# A minibinder on the strand edge of a BLUF domain

The surface this binder covers centers on an exposed β-strand, with helices on either side and a proline-containing loop at its end. It belongs to a BLUF domain-containing protein from Burkholderiales.

Target sequence: MSDLQCLLYMSTAARDMAPDELDAMLLRARARNQSMGITGALLHYGGRFVQILEGESASVEQCFQRISADKRHGEITRIHSGPVAAPSFPDWSMRYVVNAGPPDRAVVAFLDELQCRPSPETVRQAIALLGRLAGGSADWQSR

Starting minibinder, 63 residues long: MTKEEAERRMEELAKRYGPGIEFVVIDPDGSAKAVDEKTGKSVPVSPEDAKEFRDLYLEYIKN

The binder's first strand pairs with the target backbone at Y96 and V98. Its first helix lies against the target's A100–D104 loop, and its second helix reaches toward target P19, L22 and D23. Each mutant carries one substitution and is compared with the parent, the best design up to that point. All structures and outcomes here come from computational prediction, and none is measured.

## The paired strand and its neighboring loops

Does V25I make a better binder, a worse one or an equivalent one? A worse one, by prediction. Binder V25 sits in the first strand, against target R95 and V97. Isoleucine keeps both and reaches target L133, but binder E37 loses L133 and binder M10 loses target A100. The extra methyl group may crowd a site that valine already fills.

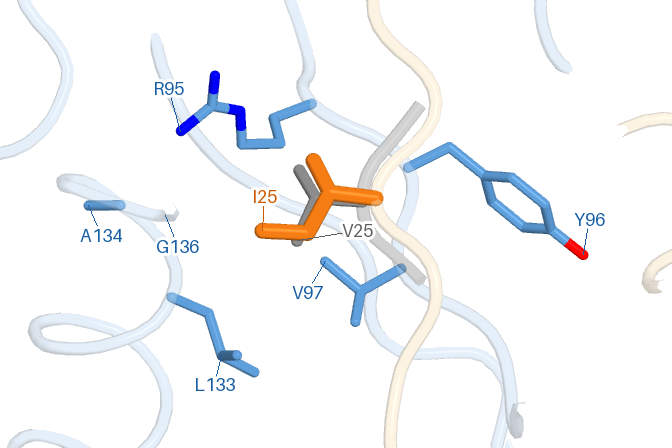
V25I, with the old side chain in gray, the new one in orange, and target residues including R95, V97 and L133 in blue. Each close-up shows one of several predicted models, with close polar atoms joined by dashes; the text counts only contacts that most of the models share.

In what direction, if any, does M10F move binding? Upward, in the prediction. Methionine, in the binder's first helix, rests on target A100 and G101, and phenylalanine extends that coverage to P102. Aromatic rings often lie well against proline and exposed backbone, which plausibly explains the gain. This mutant becomes the parent.

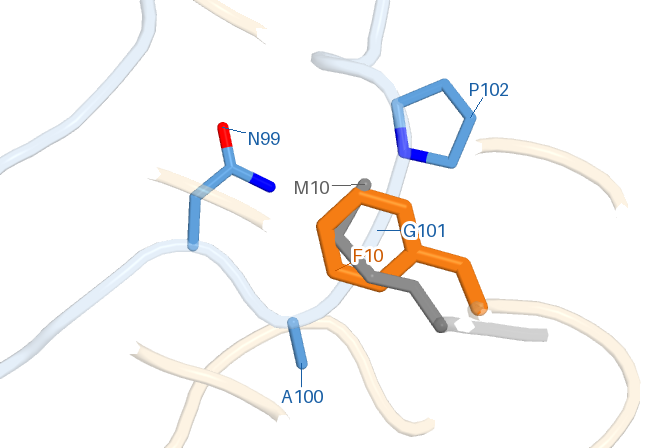
M10F beside target N99, A100, G101 and P102.

Does E22R weaken or strengthen the binder's grip? Neither: the predicted grip is essentially unchanged. Binder E22, just before the first strand, makes a backbone hydrogen bond with target A100 and holds its negative charge near target D104. Arginine keeps the bond and forms a salt bridge with D104, while binder F23 picks up target V107. These attractive contacts bring no clear benefit, and the parent keeps E22.

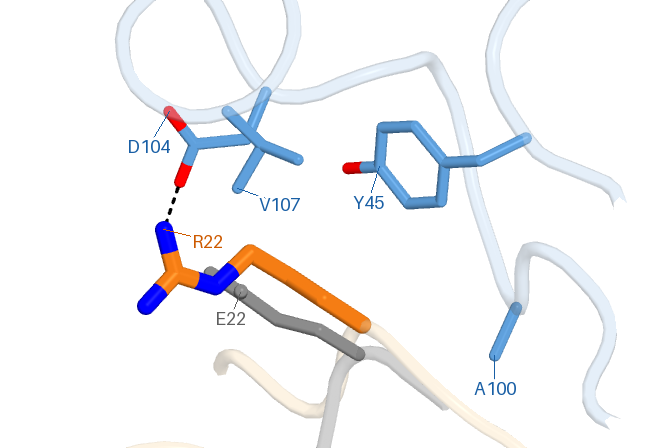
E22R with target Y45, A100, D104 and V107.

What does E7I do to affinity for the target? It lowers predicted affinity sharply. Binder E7, in the first helix, leans on target P102, whereas isoleucine finds no lasting partner. The binder shifts: its F10 trades target G101 for V98, and its I26 no longer packs against target Y96. A more hydrophobic side chain need not make a better contact.

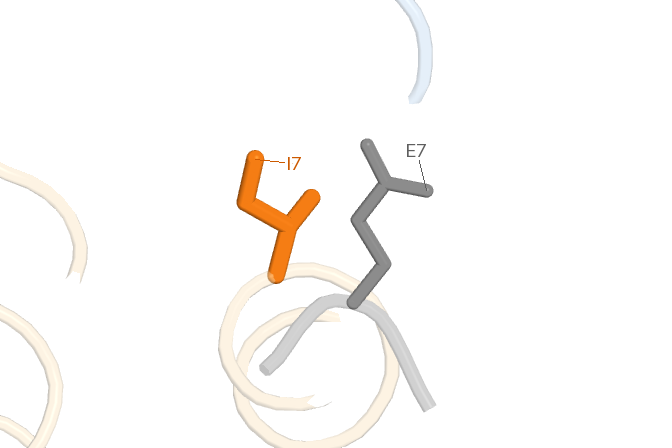
E7I, with the old binder laid onto the new pose and no target residue near enough to draw.

Is the P28Y mutant better, worse or equivalent? It is predicted to be worse. Proline, in the loop after the binder's first strand, sits against target R30, and tyrosine contacts target W92 instead. The cost may come from leaving R30, or from giving up proline's restraint on the loop.

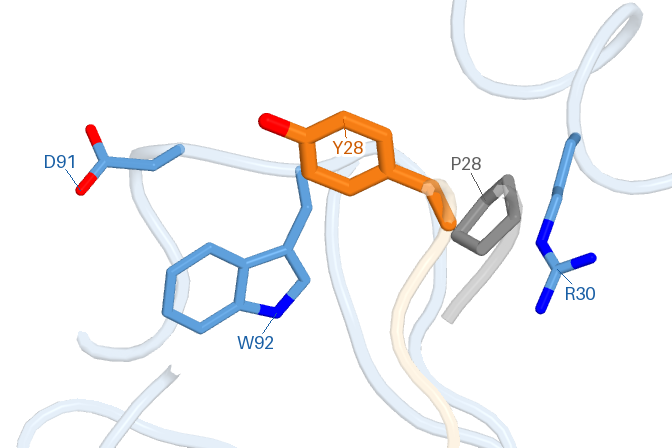
P28Y near target R30, D91 and W92.

## The binder's helices and the rim of the site

Which way, if either, does L58I move binding? Far downward, as modelled. Leucine in the binder's second helix touches both P19 and L22 on a target helix. Isoleucine retains only P19, and a new contact between binder K62 and target D16 does not make up for it. The two side chains are the same size, so branching closer to the backbone probably accounts for the poorer fit.

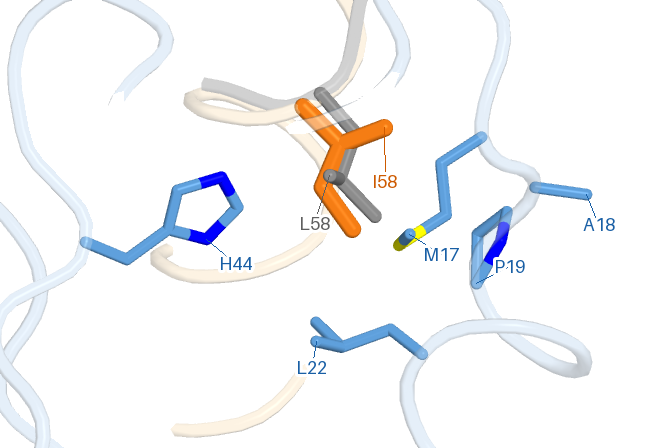
L58I with target P19, L22 and their neighbors.

Does Y60K loosen or tighten the hold on the target? Neither, according to the computation. Tyrosine in the binder's second helix covers target P102 and P103, while lysine only grazes target N99. The binder shifts, and its E7 comes away from P102. That all this is tolerated suggests the proline contacts are dispensable, at least in this mutant. The parent keeps Y60.

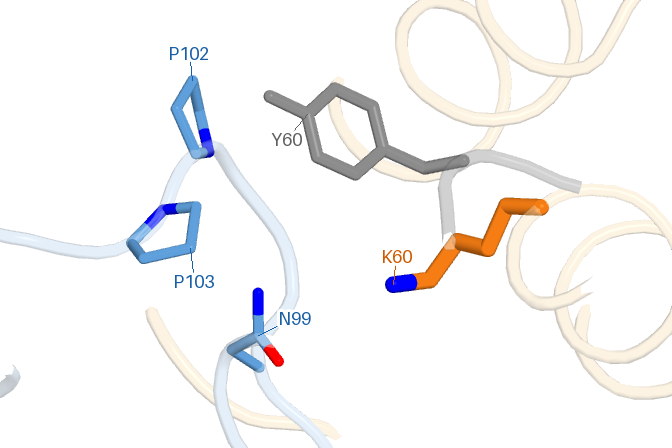
Y60K beside target N99, P102 and P103.

What happens to affinity with E7L? Predicted affinity falls steeply. Like isoleucine, leucine loses target P102, the pose moves, and binder I26 loses its packing against target Y96. Leucine suits a helix, so the trouble is unlikely to be helix preference alone. Y60K also loses the E7 contact without penalty, which hints that the missing charge or the disturbance at Y96 matters more than P102 itself.

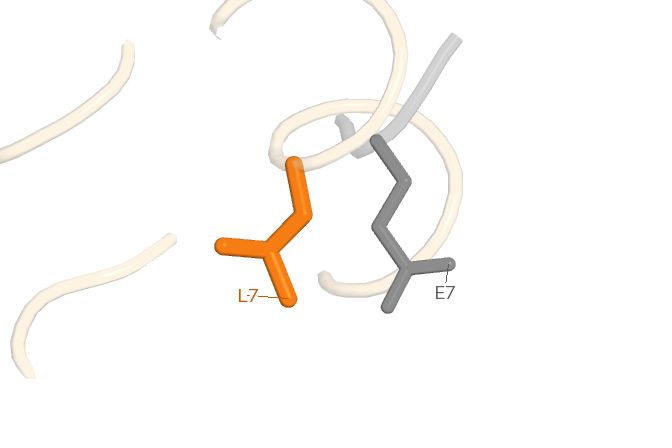
E7L, with the old binder superimposed on the new pose and no target residue within drawing range.

Does L58E give a better, worse or equivalent binder? A far worse one, by prediction. Glutamate gives up leucine's packing against target P19 and L22 and brings a negative charge near target D23, and the binder settles into a different pose. Lost hydrophobic contact and charge repulsion probably act together.

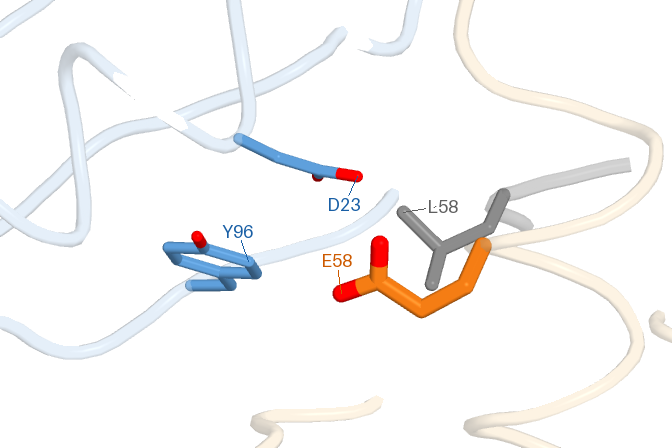
L58E near target D23 and Y96, with the old binder laid onto the new pose.

## The target's loop and both ends of the strand

In what direction does E22M send binding, if any? Steeply downward, in the model. Methionine preserves the backbone bond to target A100 and touches D104 without glutamate's repulsion, so the contacts do not explain the loss. Since arginine is tolerated here, this binder position may prefer a charged, well-hydrated side chain of either sign.

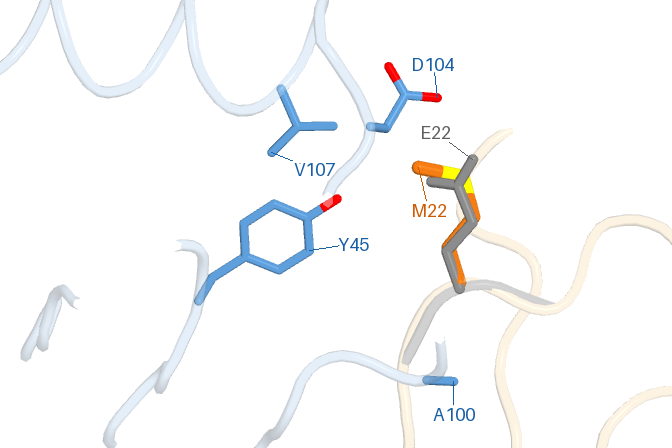
E22M among target Y45, A100, D104 and V107.

Does F10H weaken or strengthen the grip? It strengthens the predicted grip. Histidine gives up phenylalanine's contact with target P102, stays against A100 and G101, and adds a hydrogen bond to the A100 backbone. Alanine and glycine leave their backbone accessible, so a ring with a polar edge seems well suited to this loop. The mutant carrying H10 becomes the parent.

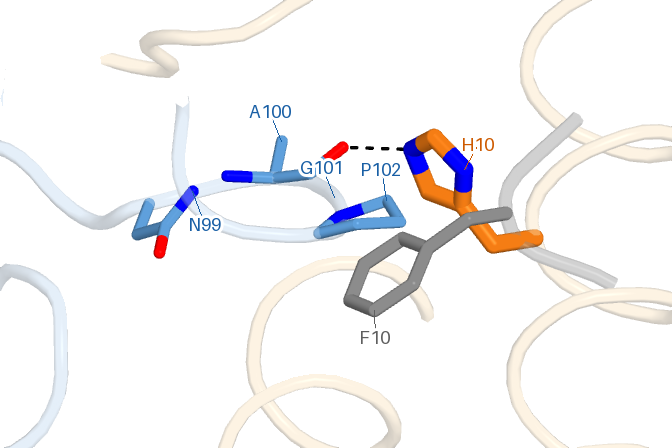
F10H alongside target N99, A100, G101 and P102.

What does F23Y do to affinity? Nothing meaningful; predicted affinity holds steady. Binder F23, in the first strand, nestles among target L43, Y45, V97 and L133, and tyrosine keeps the same neighbors. The ring appears to do the work in this hydrophobic patch, with the hydroxyl adding no hydrogen bond to the target. The parent keeps F23.

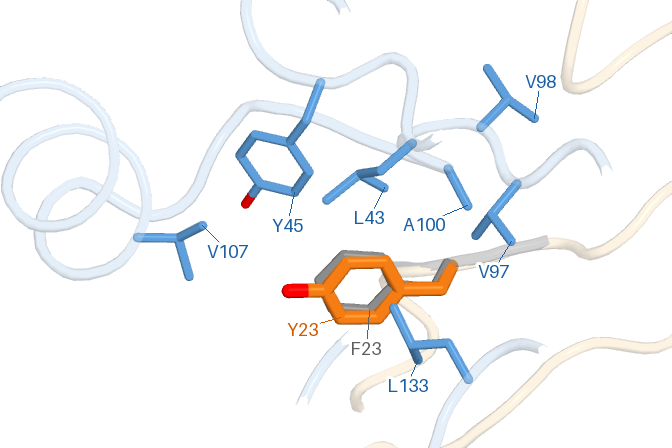
F23Y with target residues including L43, Y45, V97 and L133.

Is D27E an improvement, a setback or an even trade? A large setback for predicted binding. Binder D27, at the end of the first strand, forms a salt bridge with target R95. Glutamate keeps the bridge and also lies against R95, while binder V25 gains target L133. The longer side chain may be awkward to accommodate, but the contacts show no clear cause.

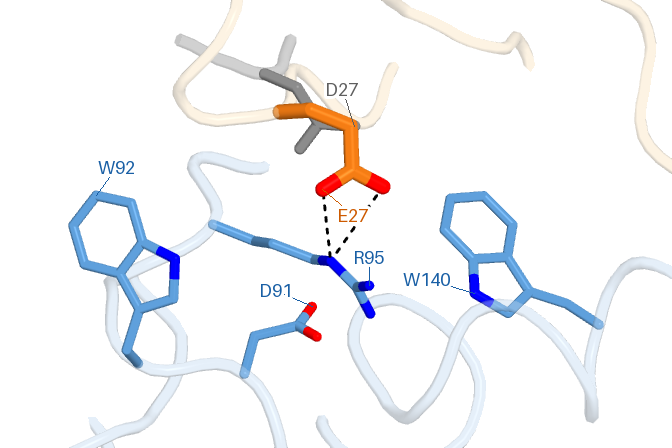
D27E with target D91, W92, R95 and W140.

## Around the perimeter

Where does K62R move binding? Nowhere; predicted binding stays put. Lysine, near the end of the binder's second helix, only brushes target R15 and D16. The arginine mutant makes a backbone-to-backbone hydrogen bond with R15, but a bond at a helix end, probably well exposed to water, may be worth little. The substitution is not carried forward.

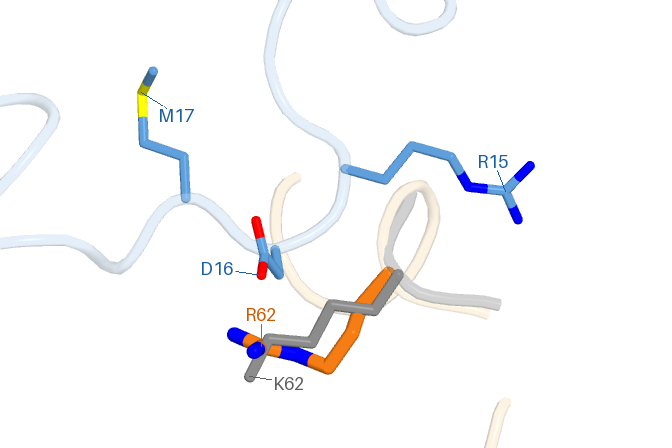
K62R beside target R15, D16 and M17.

Is the grip weaker or stronger with E37Q? Neither, as computed. Binder E37, in a loop, touches target L129 and has a backbone hydrogen bond with target R132. Glutamine retains the bond and lets go of L129, suggesting that neither that contact nor the negative charge contributes much. The parent keeps E37.

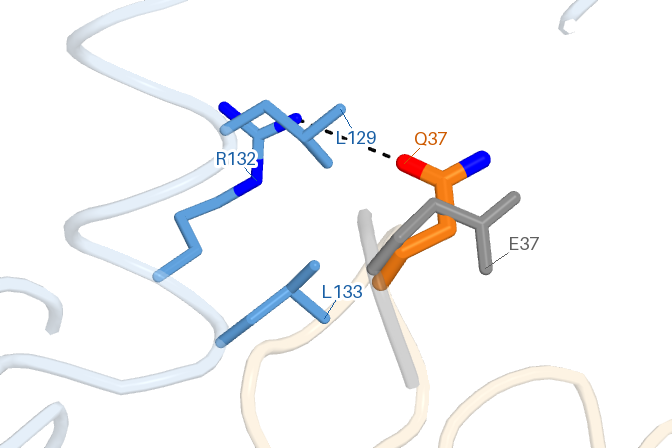
E37Q next to target L129, R132 and L133.

How does H10N affect affinity? It lowers the predicted affinity. Asparagine still lies against target A100 and G101, but its hydrogen bond goes to the backbone of G101 instead of A100. Gains elsewhere, such as binder E11 reaching target P102, do not compensate. Histidine's advantage probably depends on its ring, the placement of its bond, or both.

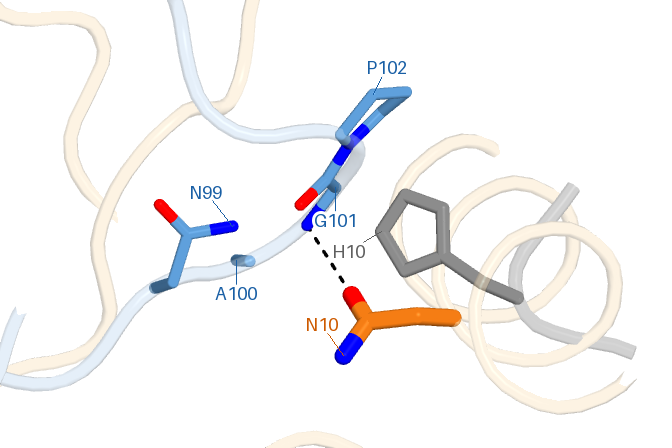
H10N with target N99, A100, G101 and P102.

Does D27S leave the binder better, worse or the same? Worse, in the prediction. Serine replaces the salt bridge to target R95 with a hydrogen bond and touches target W92. New contacts appear elsewhere, though binder E37 loses its bond to target R132. Taken with D27E, this suggests that the position favors both a negative charge and a short reach.

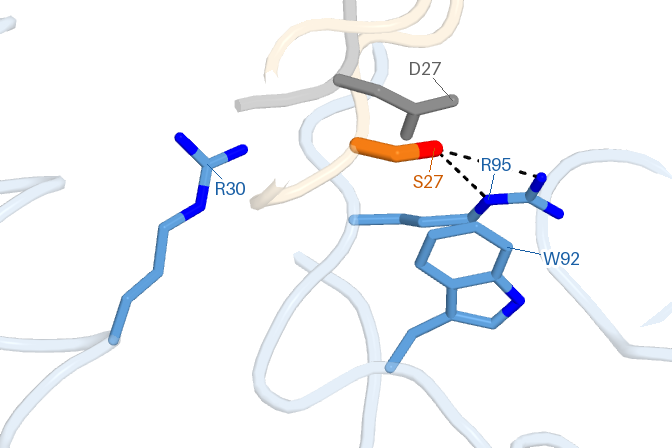
D27S near target R30, W92 and R95.

Which way, if any, does L58I move binding now that the parent carries H10? Downward, by prediction, though less severely than in the F10 parent. Isoleucine again holds target P19 and loses L22. The same loss in both backgrounds supports the inference that leucine's shape matters here.

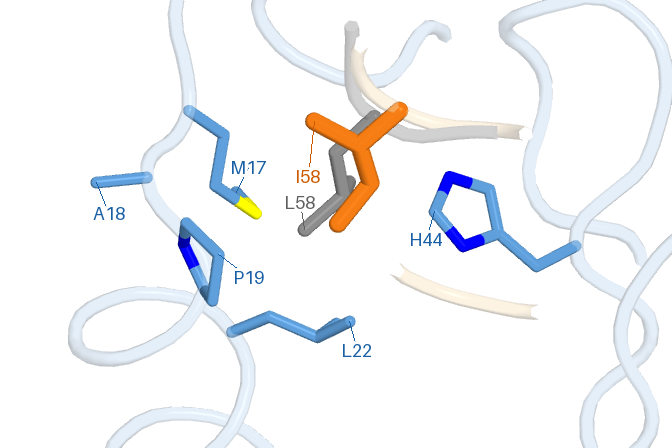
L58I in the H10 parent, with target residues including P19, L22 and H44.

## The whole interface

The best design differs from the start only by M10H, reached by way of phenylalanine. It is predicted to bind far better than the starting design, and its interface is modelled with confidence.

Final sequence: MTKEEAERRHEELAKRYGPGIEFVVIDPDGSAKAVDEKTGKSVPVSPEDAKEFRDLYLEYIKN

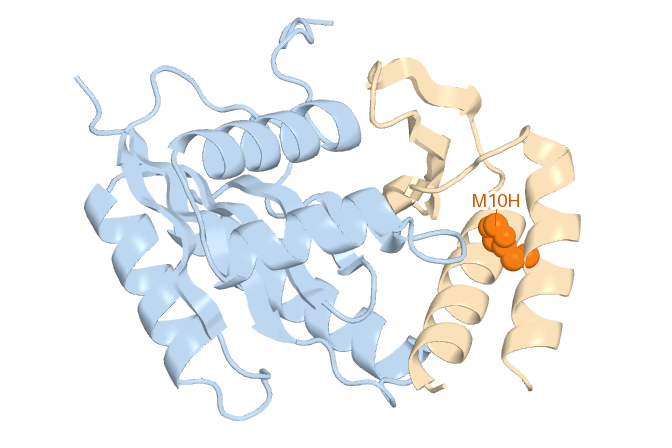
The final complex, with the target in pale blue, the binder in pale orange and the M10H side chain as orange spheres.

What does this target want from a binder? The predictions favor a design built on strand pairing, with binder E22, V24 and I26 bonded to the backbone of target A100, V98 and Y96. Beside it, an aromatic ring at binder position 23, either phenylalanine or tyrosine, occupies the hydrophobic patch. Binder Y57 bonds to the backbone of target G46 and G47, and binder R54 pairs with target D23, although no mutant tests either one.

The clearest predicted preferences are histidine at binder position 10 against the target's loop backbone, leucine at 58 spanning target P19 and L22, and aspartate at 27 facing target R95. The predictions also favor valine at binder position 25, proline at 28, glutamate at 7 and a charged residue at 22, while positions 37, 60 and 62 tolerate the substitutions tried. They argue against aliphatic replacements at 7, methionine at 22, an acid at 58, and seemingly conservative changes of length or branching at 25, 27 and 58, even where those add contacts.